# Fitting an antibody to a Micromonospora flavin reductase

This site on a Micromonospora flavin reductase posed a problem of mixed chemistry. One part was a loop where arginines lay among hydrophobic side chains, and the other was the end of a helix, offering leucine, glutamines and exposed backbone. An antibody Fv had to cover the nonpolar surfaces while accommodating the charges and hydrogen-bonding groups beside them.

Target sequence: MPDLAPAGEPVTACGGRLGRPHLPMRPLWRCRACGAEWPCQPARLSLLVEYRDDRVALLVYLATLMNEAGDQLAQLTAQPRVDLTDRFLTWARPR

Starting Fv: VH: QVQLVQSGAEVKKPGSSVKVSCKASGGSFSNSNIHWVRQAPGQGLEWIGRILVYNGKTNYNQKFKGRATITADKSTSTAYMELSSLRSEDTAVYYCARFYLTASGYEFYWGQGTLVTVSS VL: QIQLTQSPSSLSASVGDRVTITCSASSSVYSTYWYQQKPGKAPKAWIYFDNRRASGVPSRFSGSGSGTDYTLTISSLQPEDFATYYCQQMTTTSLTFGGGTKVEIK

Predicted starting complex, target first:
């Protein structure tokens, strides 16, 4: 089962010096590379490619991250947890 | 637009307590994550703790546990920080700051600061 | 609880110099923020997410790092950069500040 790529350097992606990987920045859950809400579009694409043969594993992984993010964001914003399903899961569901 | 207005400067004796107020205007006070930070003269910034106003949950820097108490009064839109058993090294400017998530990350909106002088 | 150690505690440099400030965490942190503070004023967010400049921050400021070791670099120091710079880390519930680095212009 593929894991999320480790923090650091996917050295093979562009054949040279690379920008930051599109990984989540805790506790804000913004992308380290582009600053968008994570998972950003490039992160979504990377995950779909990485998990192309095991979509269930991807969904379990994303659900785990969604729960962590929900708790952290609620504590930062001083508000009850919001539904993050569209942000974390909907785009990853099989056709 | 959020504004935070703090209570005025205080002079205290060692062993006493101080309670600094922080009145908020603009935005919903109930949805506030209010932090307290102090800065002794010529020294760095030191986090004291924070409160989530809507449920009263607090978290403290371990250094201040047992001496610092952070509270909020929704009816007056005011947060408070009380520090007990004052010592001369507690002389500092005390700031309240409201946390916001923003498109660029986060921001703190700071009060003007309250000088607390502890002199023997 | 995490402690942040900044180095140097102060420095003096000429206009145009490259200045590097380091911030070392006692254990791994997710990211750091950098604040600029001028005398008599509240701190301003300067660099967030290790390397993103806050609005209005000149491009001569850059940040980098991961894990426990982080840096703030000023590529060509200007007179208006006289200030104290703090690194800061944030958890869901707490903040930690470094001890600060005072930058003086010769």
């Amino acid at each position: 089962m593929p894991d999320l790529a480790p923090a650091g350097e996917p050295v093979t992606a562009c054949g040279g010096r690379l920008g930051r990987p599109h990984l989540p920045m805790r506790p804000l859950w913004r992308c380290r590379a582009c600053g968008a809400e994570w998972p950003c579009q490039p992160a979504r694409l990377s995950l779909l490619v990485e998990y192309r043969d095991d979509r269930v594993a991807l969904l379990v992984y994303l659900a785990t991250l969604m729960n962590e993010a929900g708790d952290q964001l609620a504590q930062l914003t001083a508000q009850p947890r919001v539904d993050l399903t569209d942000r974390f899961l909907t785009w990853a569901r099989p056709r | 637009q959020v504004q935070l207005v703090q209570s005025g400067a205080e002079v205290k004796k060692p062993g006493s307590s101080v309670k600094v107020s922080c009145k908020a205007s603009g935005g919903s006070f109930s949805n506030s994550n209010i932090h307290w930070v102090r800065q002794a003269p010529g020294q760095g910034l030191e986090w004291i703790g924070r409160i989530l106003v809507y449920n009263g949950k607090t978290n403290y820097n371990q250094k201040f546990k047992g001496r610092a108490t952070i509270t909020a009064d929704k009816s007056t839109s005011t947060a408070y920080m009380e520090l007990s058993s004052l010592r001369s090294e507690d002389t500092a400017v005390y700031y309240c700051a409201r946390f916001y998530l923003t498109a660029s990350g986060y921001e703190f909106y700071w009060g003007q600061g309250t000088l607390v002088t502890v002199s023997s | 609880q995490i402690q942040l150690t900044q180095s140097p505690s102060s420095l003096s440099a000429s206009v145009g110099d490259r200045v590097t400030i380091t911030c070392s965490a006692s254990s791994s942190v997710y990211s750091t923020y950098w604040y600029q503070q001028k005398p008599g004023k509240a701190p301003k967010a300067w660099i967030y997410f290790d390397n993103r400049r806050a609005s209005g921050v000149p491009s001569r400021f850059s940040g980098s790092g991961s894990g426990t070791d982080y840096t703030l670099t000023i590529s060509s120091l200007q007179p208006e950069d006289f200030a104290t710079y703090y690194c800061q880390q944030m958890t869901t519930t707490s903040l930690t500040f470094g001890g600060g680095t005072k930058v003086e212009i010769k």

All structures and binding effects described here were computed, not measured. Residues are numbered sequentially along each chain, without an antibody numbering scheme. Those marked heavy or light belong to the antibody, and the rest to the target. Each design was made from the best one so far, called the template.

## 1. Heavy Asn31→Asp

Heavy Asn31, in CDR-H1, rested against target Gln79. Replacing it with aspartate made the modelled interaction much weaker, and the antibody could not be placed reliably. Since the two side chains are nearly the same shape, the new charge or the lost amide donor was the likely cause.

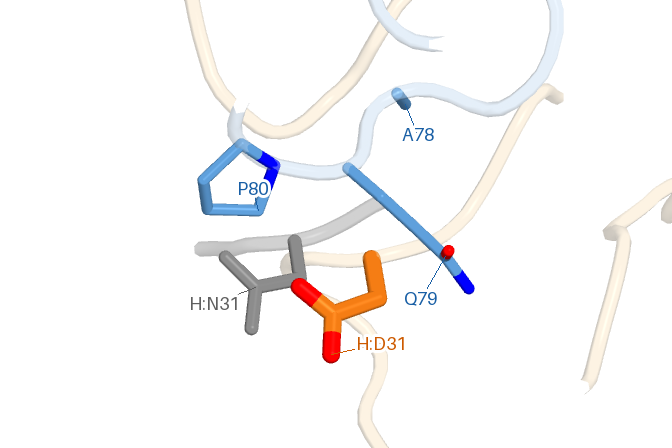
Heavy Asn31→Asp beside target Ala78, Gln79 and Pro80, with the old side chain gray, the new one orange and target residues blue. In every panel, a dashed line is a polar contact in that particular model; the text counts only contacts that most of the models share.

## 2. Heavy Phe99→Gly

This mutation removed a CDR-H3 ring that lay against target Leu76. Predicted affinity was essentially unchanged, and the template was kept.

Glycine only grazed Leu76, but heavy Tyr106 now packed against that residue and hydrogen-bonded to its backbone. Heavy Asn33 and heavy Arg50 lost their bonds to the target backbone. The gains and losses apparently balanced, suggesting that the ring was dispensable.

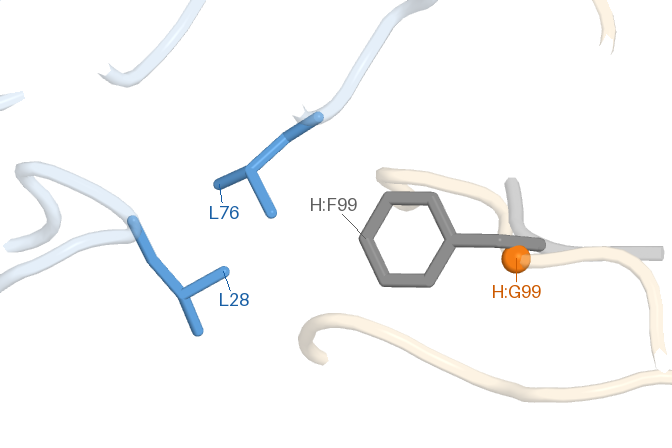
Heavy Phe99→Gly with target Leu28 and Leu76.

## 3. Heavy Asn33→Val and light Arg52→Val

Both original residues hydrogen-bonded to target backbone, heavy Asn33 in CDR-H1 at Leu76 and light Arg52 in CDR-L2 at Cys34. The pair of valines was predicted to impair binding severely, and no dependable complex emerged. A valine side chain can make neither bond, which may explain the loss, although the two effects could not be separated.

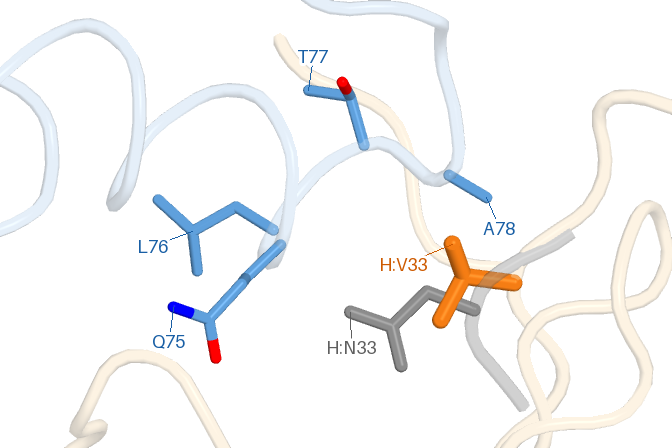
Heavy Asn33→Val near target Gln75, Leu76, Thr77 and Ala78.

## 4. Light Phe49→Arg

Light Phe49, in CDR-L2, sat against target Met25, Leu28 and Arg30. With arginine there, predicted affinity was far lower and the binding geometry uncertain. The mutation probably removed hydrophobic cover while bringing a positive charge to an already arginine-rich loop.

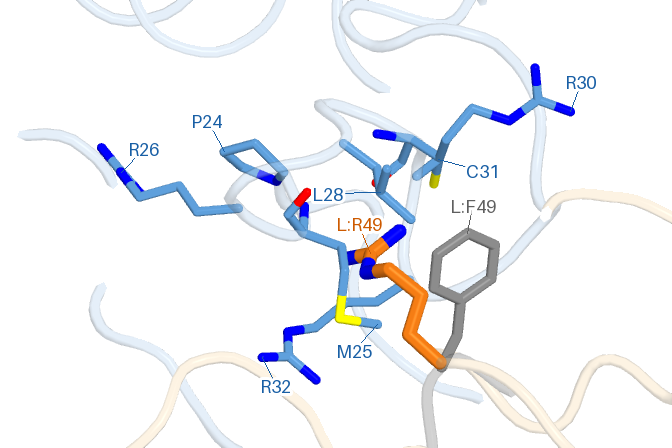
Light Phe49→Arg, overlaid on the template's pose, among target Met25, Leu28, Arg30 and Arg32.

## 5. Heavy Ser32→Thr and heavy Phe99→Leu

Heavy Ser32, in CDR-H1, just brushed target Ala78, while heavy Phe99 contacted Leu76. The modelled interaction became much weaker, leaving no trustworthy arrangement to inspect. A branched threonine might have disturbed CDR-H1, but this design alone could not assign the loss to either mutation.

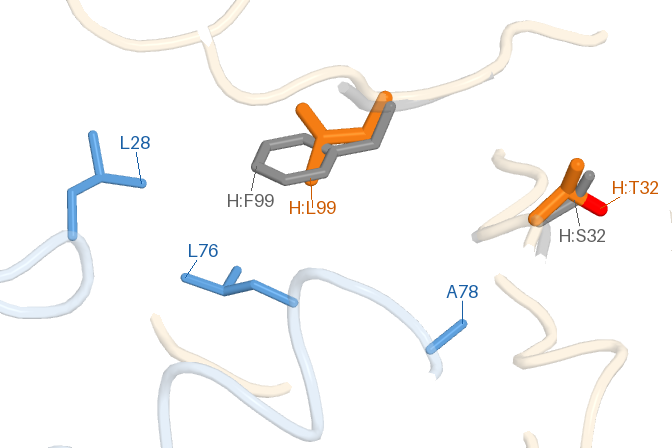
Heavy Ser32→Thr and heavy Phe99→Leu, overlaid on the template's pose, with target Leu28, Leu76 and Ala78.

## 6. Heavy Ser32→Met and heavy Leu52→Arg

Heavy Leu52, in CDR-H2, lay against target Gln75 and Ala78, the alanine also grazed by heavy Ser32. Lengthening both side chains lowered predicted affinity sharply. The complex was poorly defined, so crowding at the helix end, or a charge where a nonpolar contact had been, remained only possibilities.

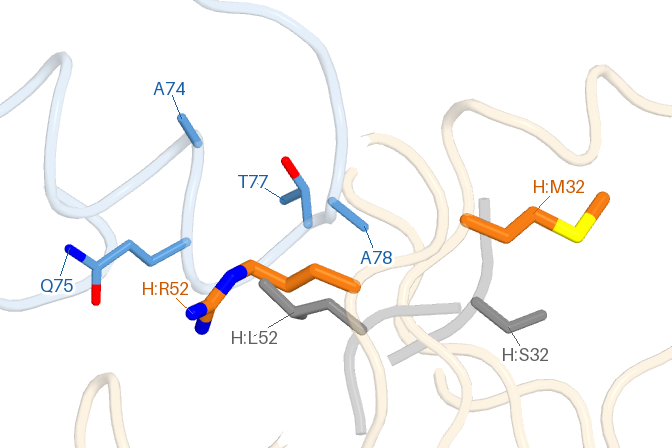
Heavy Ser32→Met and heavy Leu52→Arg beside target Ala74, Gln75, Thr77 and Ala78.

## 7. Heavy Leu52→Phe and light Phe49→Leu

This design enlarged the residue against target Gln75 and Ala78 and shrank the one against Met25, Leu28 and Arg30. The combination was predicted to impair binding greatly and gave no convincing placement. Both positions remained hydrophobic, so shape probably mattered at one or both.

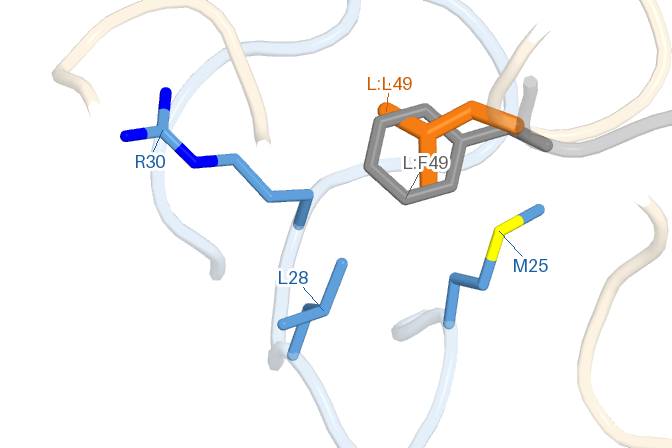
Light Phe49→Leu with target Met25, Leu28 and Arg30.

## 8. Light Phe49→Val

Here the ring against target Met25, Leu28 and Arg30 was replaced on its own. The modelled interaction was weaker, and the starting design remained the template. Valine's contacts could not be established, but it was probably too short to span those residues. Together with the arginine and leucine variants, this suggested a preference for a broad aromatic face.

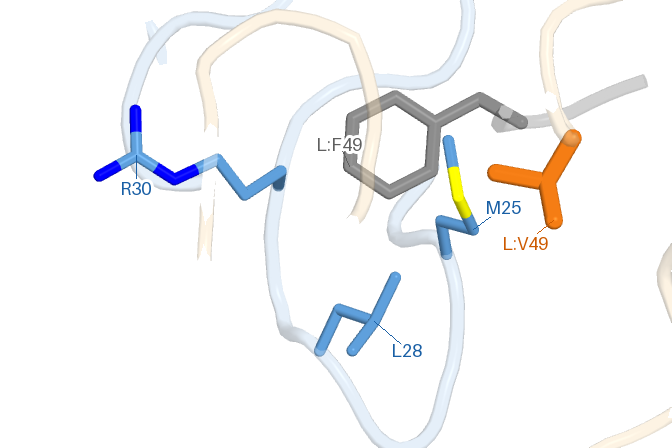
Light Phe49→Val beside target Met25, Leu28 and Arg30.

## 9. Heavy Phe99→Leu and light Asp50→Leu

Heavy Phe99 contacted target Leu76, and light Asp50, in CDR-L2, formed salt bridges with Arg20 and Arg32. The two leucines were predicted to improve binding, and this design became the template.

Heavy Leu99 kept the Leu76 contact, now joined by heavy Leu101, while light Leu50 lay against Arg32. The salt bridges were gone, light Phe49 lost its packing with Leu28, and heavy Arg50 bonded to the Gln75 side chain instead of its backbone. Arginine has a nonpolar stem, so better packing may have outweighed these losses, though neither mutation could be credited alone. Heavy Leu99 was evidently acceptable here, which cast suspicion on the threonine in design 5.

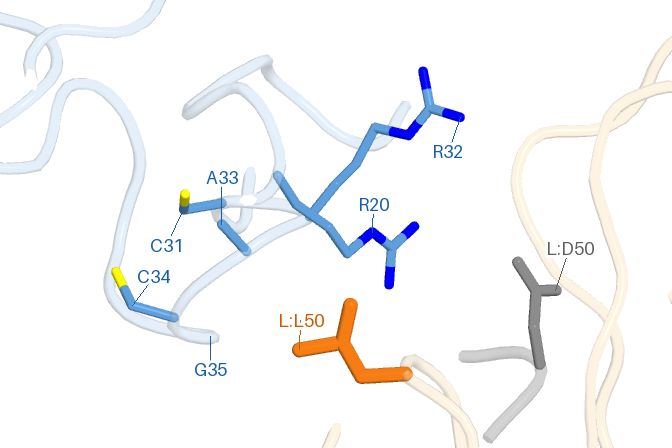
Light Asp50→Leu near target Arg20, Arg32 and Cys34, with the previous antibody overlaid on the new pose.

## 10. Heavy Arg50→Ile and light Tyr30→Arg

Heavy Arg50, in CDR-H2, hydrogen-bonded to target Gln75. Light Tyr30, in CDR-L1, lay against Met25, Arg26 and Arg32 and hydrogen-bonded to Arg26. Predicted affinity was far lower with both replaced, and the model settled on no reliable orientation. Loss of the Gln75 bond, repulsion from the target arginines, or both could have been responsible.

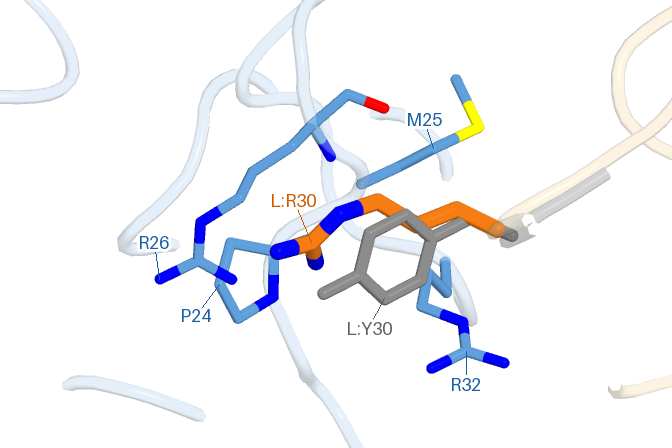
Light Tyr30→Arg, overlaid on the template's pose, with target Pro24, Met25, Arg26 and Arg32.

## 11. Light Met90→Leu

In the template, light Met90 of CDR-L3 packed against target Leu76. Leucine made the modelled interaction stronger and was carried forward. It only skimmed Pro27 and Leu76, so the contacts did not explain the gain. A less flexible side chain may have helped to steady the loop.

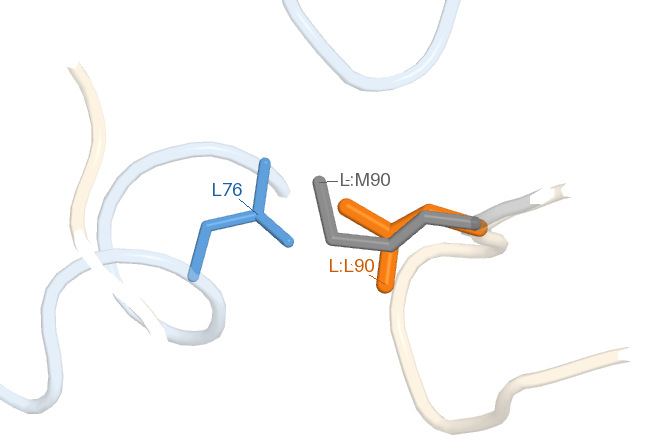
Light Met90→Leu beside target Leu76, with the previous antibody overlaid on the new pose.

## 12. Heavy Gly105→Arg

Heavy Gly105, in CDR-H3, made marginal contact with target Leu28. Arginine was predicted to impair binding badly.

The antibody shifted, and the new side chain scarcely reached Arg30. Heavy Leu101 and light Tyr33 gained contacts with Leu28, and light Tyr30 gained a backbone hydrogen bond to Arg32, but these did not compensate. The loop may have needed glycine's small size or flexibility, and a positive charge near Arg30 probably added to the cost.

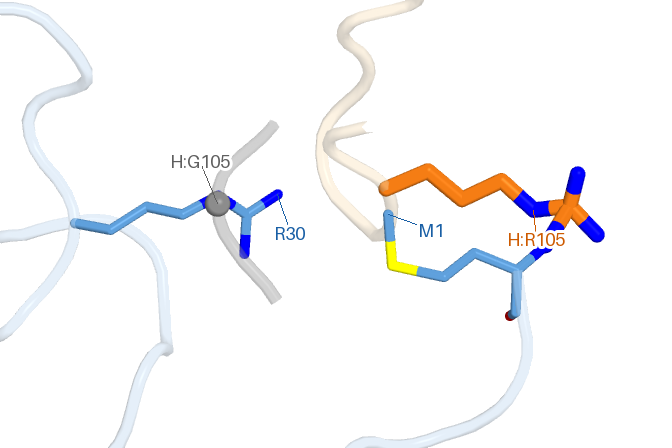
Heavy Gly105→Arg with target Met1 and Arg30, the previous antibody overlaid on the new pose.

## 13. Light Leu50→Glu and light Leu90→Val

Light Leu50 rested on target Arg32, while light Leu90 lightly touched Pro27 and Leu76. Changing both left the modelled interaction far weaker and the complex unresolved. Glutamate may have paid more to shed water than it recovered from nearby arginines, or valine may have fitted CDR-L3 poorly.

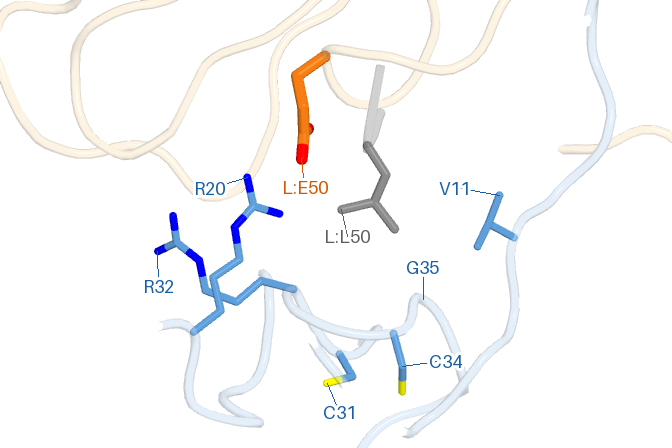
Light Leu50→Glu, overlaid on the template's pose, near target Arg20, Arg32 and Cys34.

## 14. Light Thr92→Leu

Light Thr92, in CDR-L3, contacted target Gln72 and Gln75. With leucine, predicted affinity fell steeply.

The larger residue kept both contacts and added Pro27, but heavy Arg50 lost its bond to Gln75 and light Tyr30 its packing against Arg26. A small polar side chain seemed better suited to these glutamines, perhaps because extra bulk disturbed other contacts.

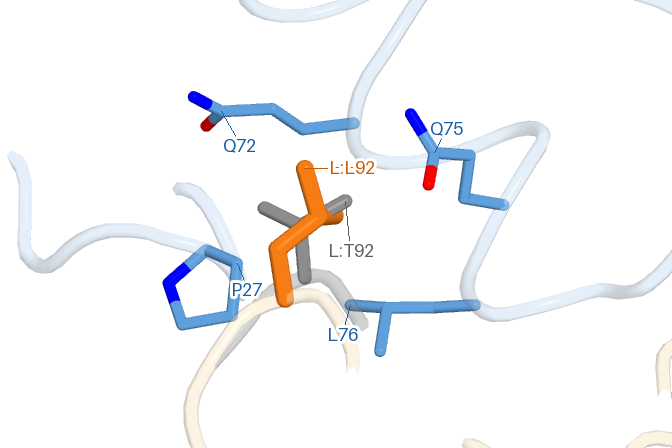
Light Thr92→Leu among target Pro27, Gln72, Gln75 and Leu76.

## 15. Light Tyr30→Asp

In the template from design 11, light Tyr30 lay against target Met25 and Arg26. Aspartate gave higher predicted affinity and was retained.

It kept the Met25 contact, hydrogen-bonded to the Arg26 backbone and formed a salt bridge with Arg32. This complementarity probably outweighed a new close approach between the like charges of light Arg52 and target Arg30. It was also consistent with the loss in design 10, which included the opposite charge at this position.

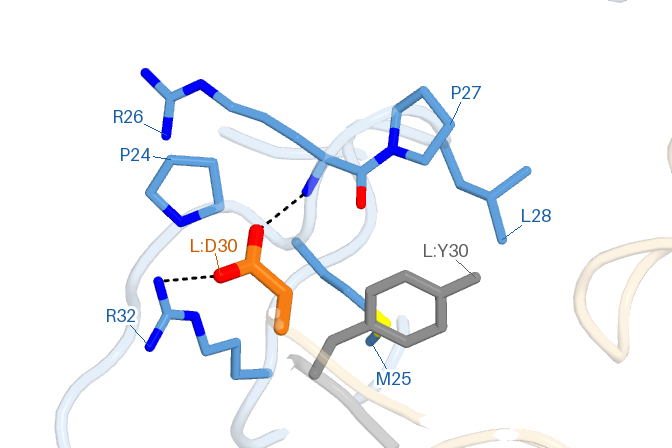
Light Tyr30→Asp with target Met25, Arg26 and Arg32.

## The final design

Design 15 was the best overall, with predicted binding far stronger than at the start. It carried heavy Phe99→Leu, light Tyr30→Asp, light Asp50→Leu and light Met90→Leu.

Final Fv: VH: QVQLVQSGAEVKKPGSSVKVSCKASGGSFSNSNIHWVRQAPGQGLEWIGRILVYNGKTNYNQKFKGRATITADKSTSTAYMELSSLRSEDTAVYYCARLYLTASGYEFYWGQGTLVTVSS VL: QIQLTQSPSSLSASVGDRVTITCSASSSVDSTYWYQQKPGKAPKAWIYFLNRRASGVPSRFSGSGSGTDYTLTISSLQPEDFATYYCQQLTTTSLTFGGGTKVEIK

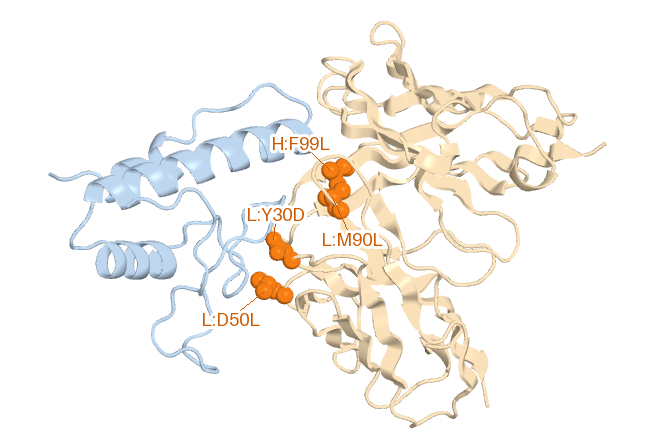
The final complex, with the target pale blue, the antibody pale orange and side chains that differ from the start as orange spheres.

## What this target wants from a binder

At the arginine-rich loop, the predictions favored nonpolar packing with a well-placed negative charge. Aromatic light Phe49 covered Met25, Leu28 and Arg30, while light Leu50 packed against Arg32 and light Asp30 paired with its charge. The backbone of heavy Thr102 and Ala103 hydrogen-bonded to target Arg30, and light Arg52 bonded to the Cys34 backbone.

Around the helix end, they favored aliphatic contacts flanked by hydrogen bonds. Heavy Leu99 and Leu101 met target Leu76, heavy Leu52 and Tyr54 covered target Ala78 and its neighbors, and small, polar light Thr92 sat against Gln72 and Gln75. The neutral amides of heavy Asn31 and Asn33 bonded to target backbone, and heavy Arg50 to Gln75. Leucine was preferred at light position 90 despite little direct contact.

The predictions argued against arginine at light position 49 or heavy position 105, a small side chain at light 49, an acid at heavy 31 and hydrophobic bulk at light 92. Evidence for keeping heavy Ser32, Asn33, Arg50 and Leu52, and light Arg52, was less direct, because they were changed only in pairs.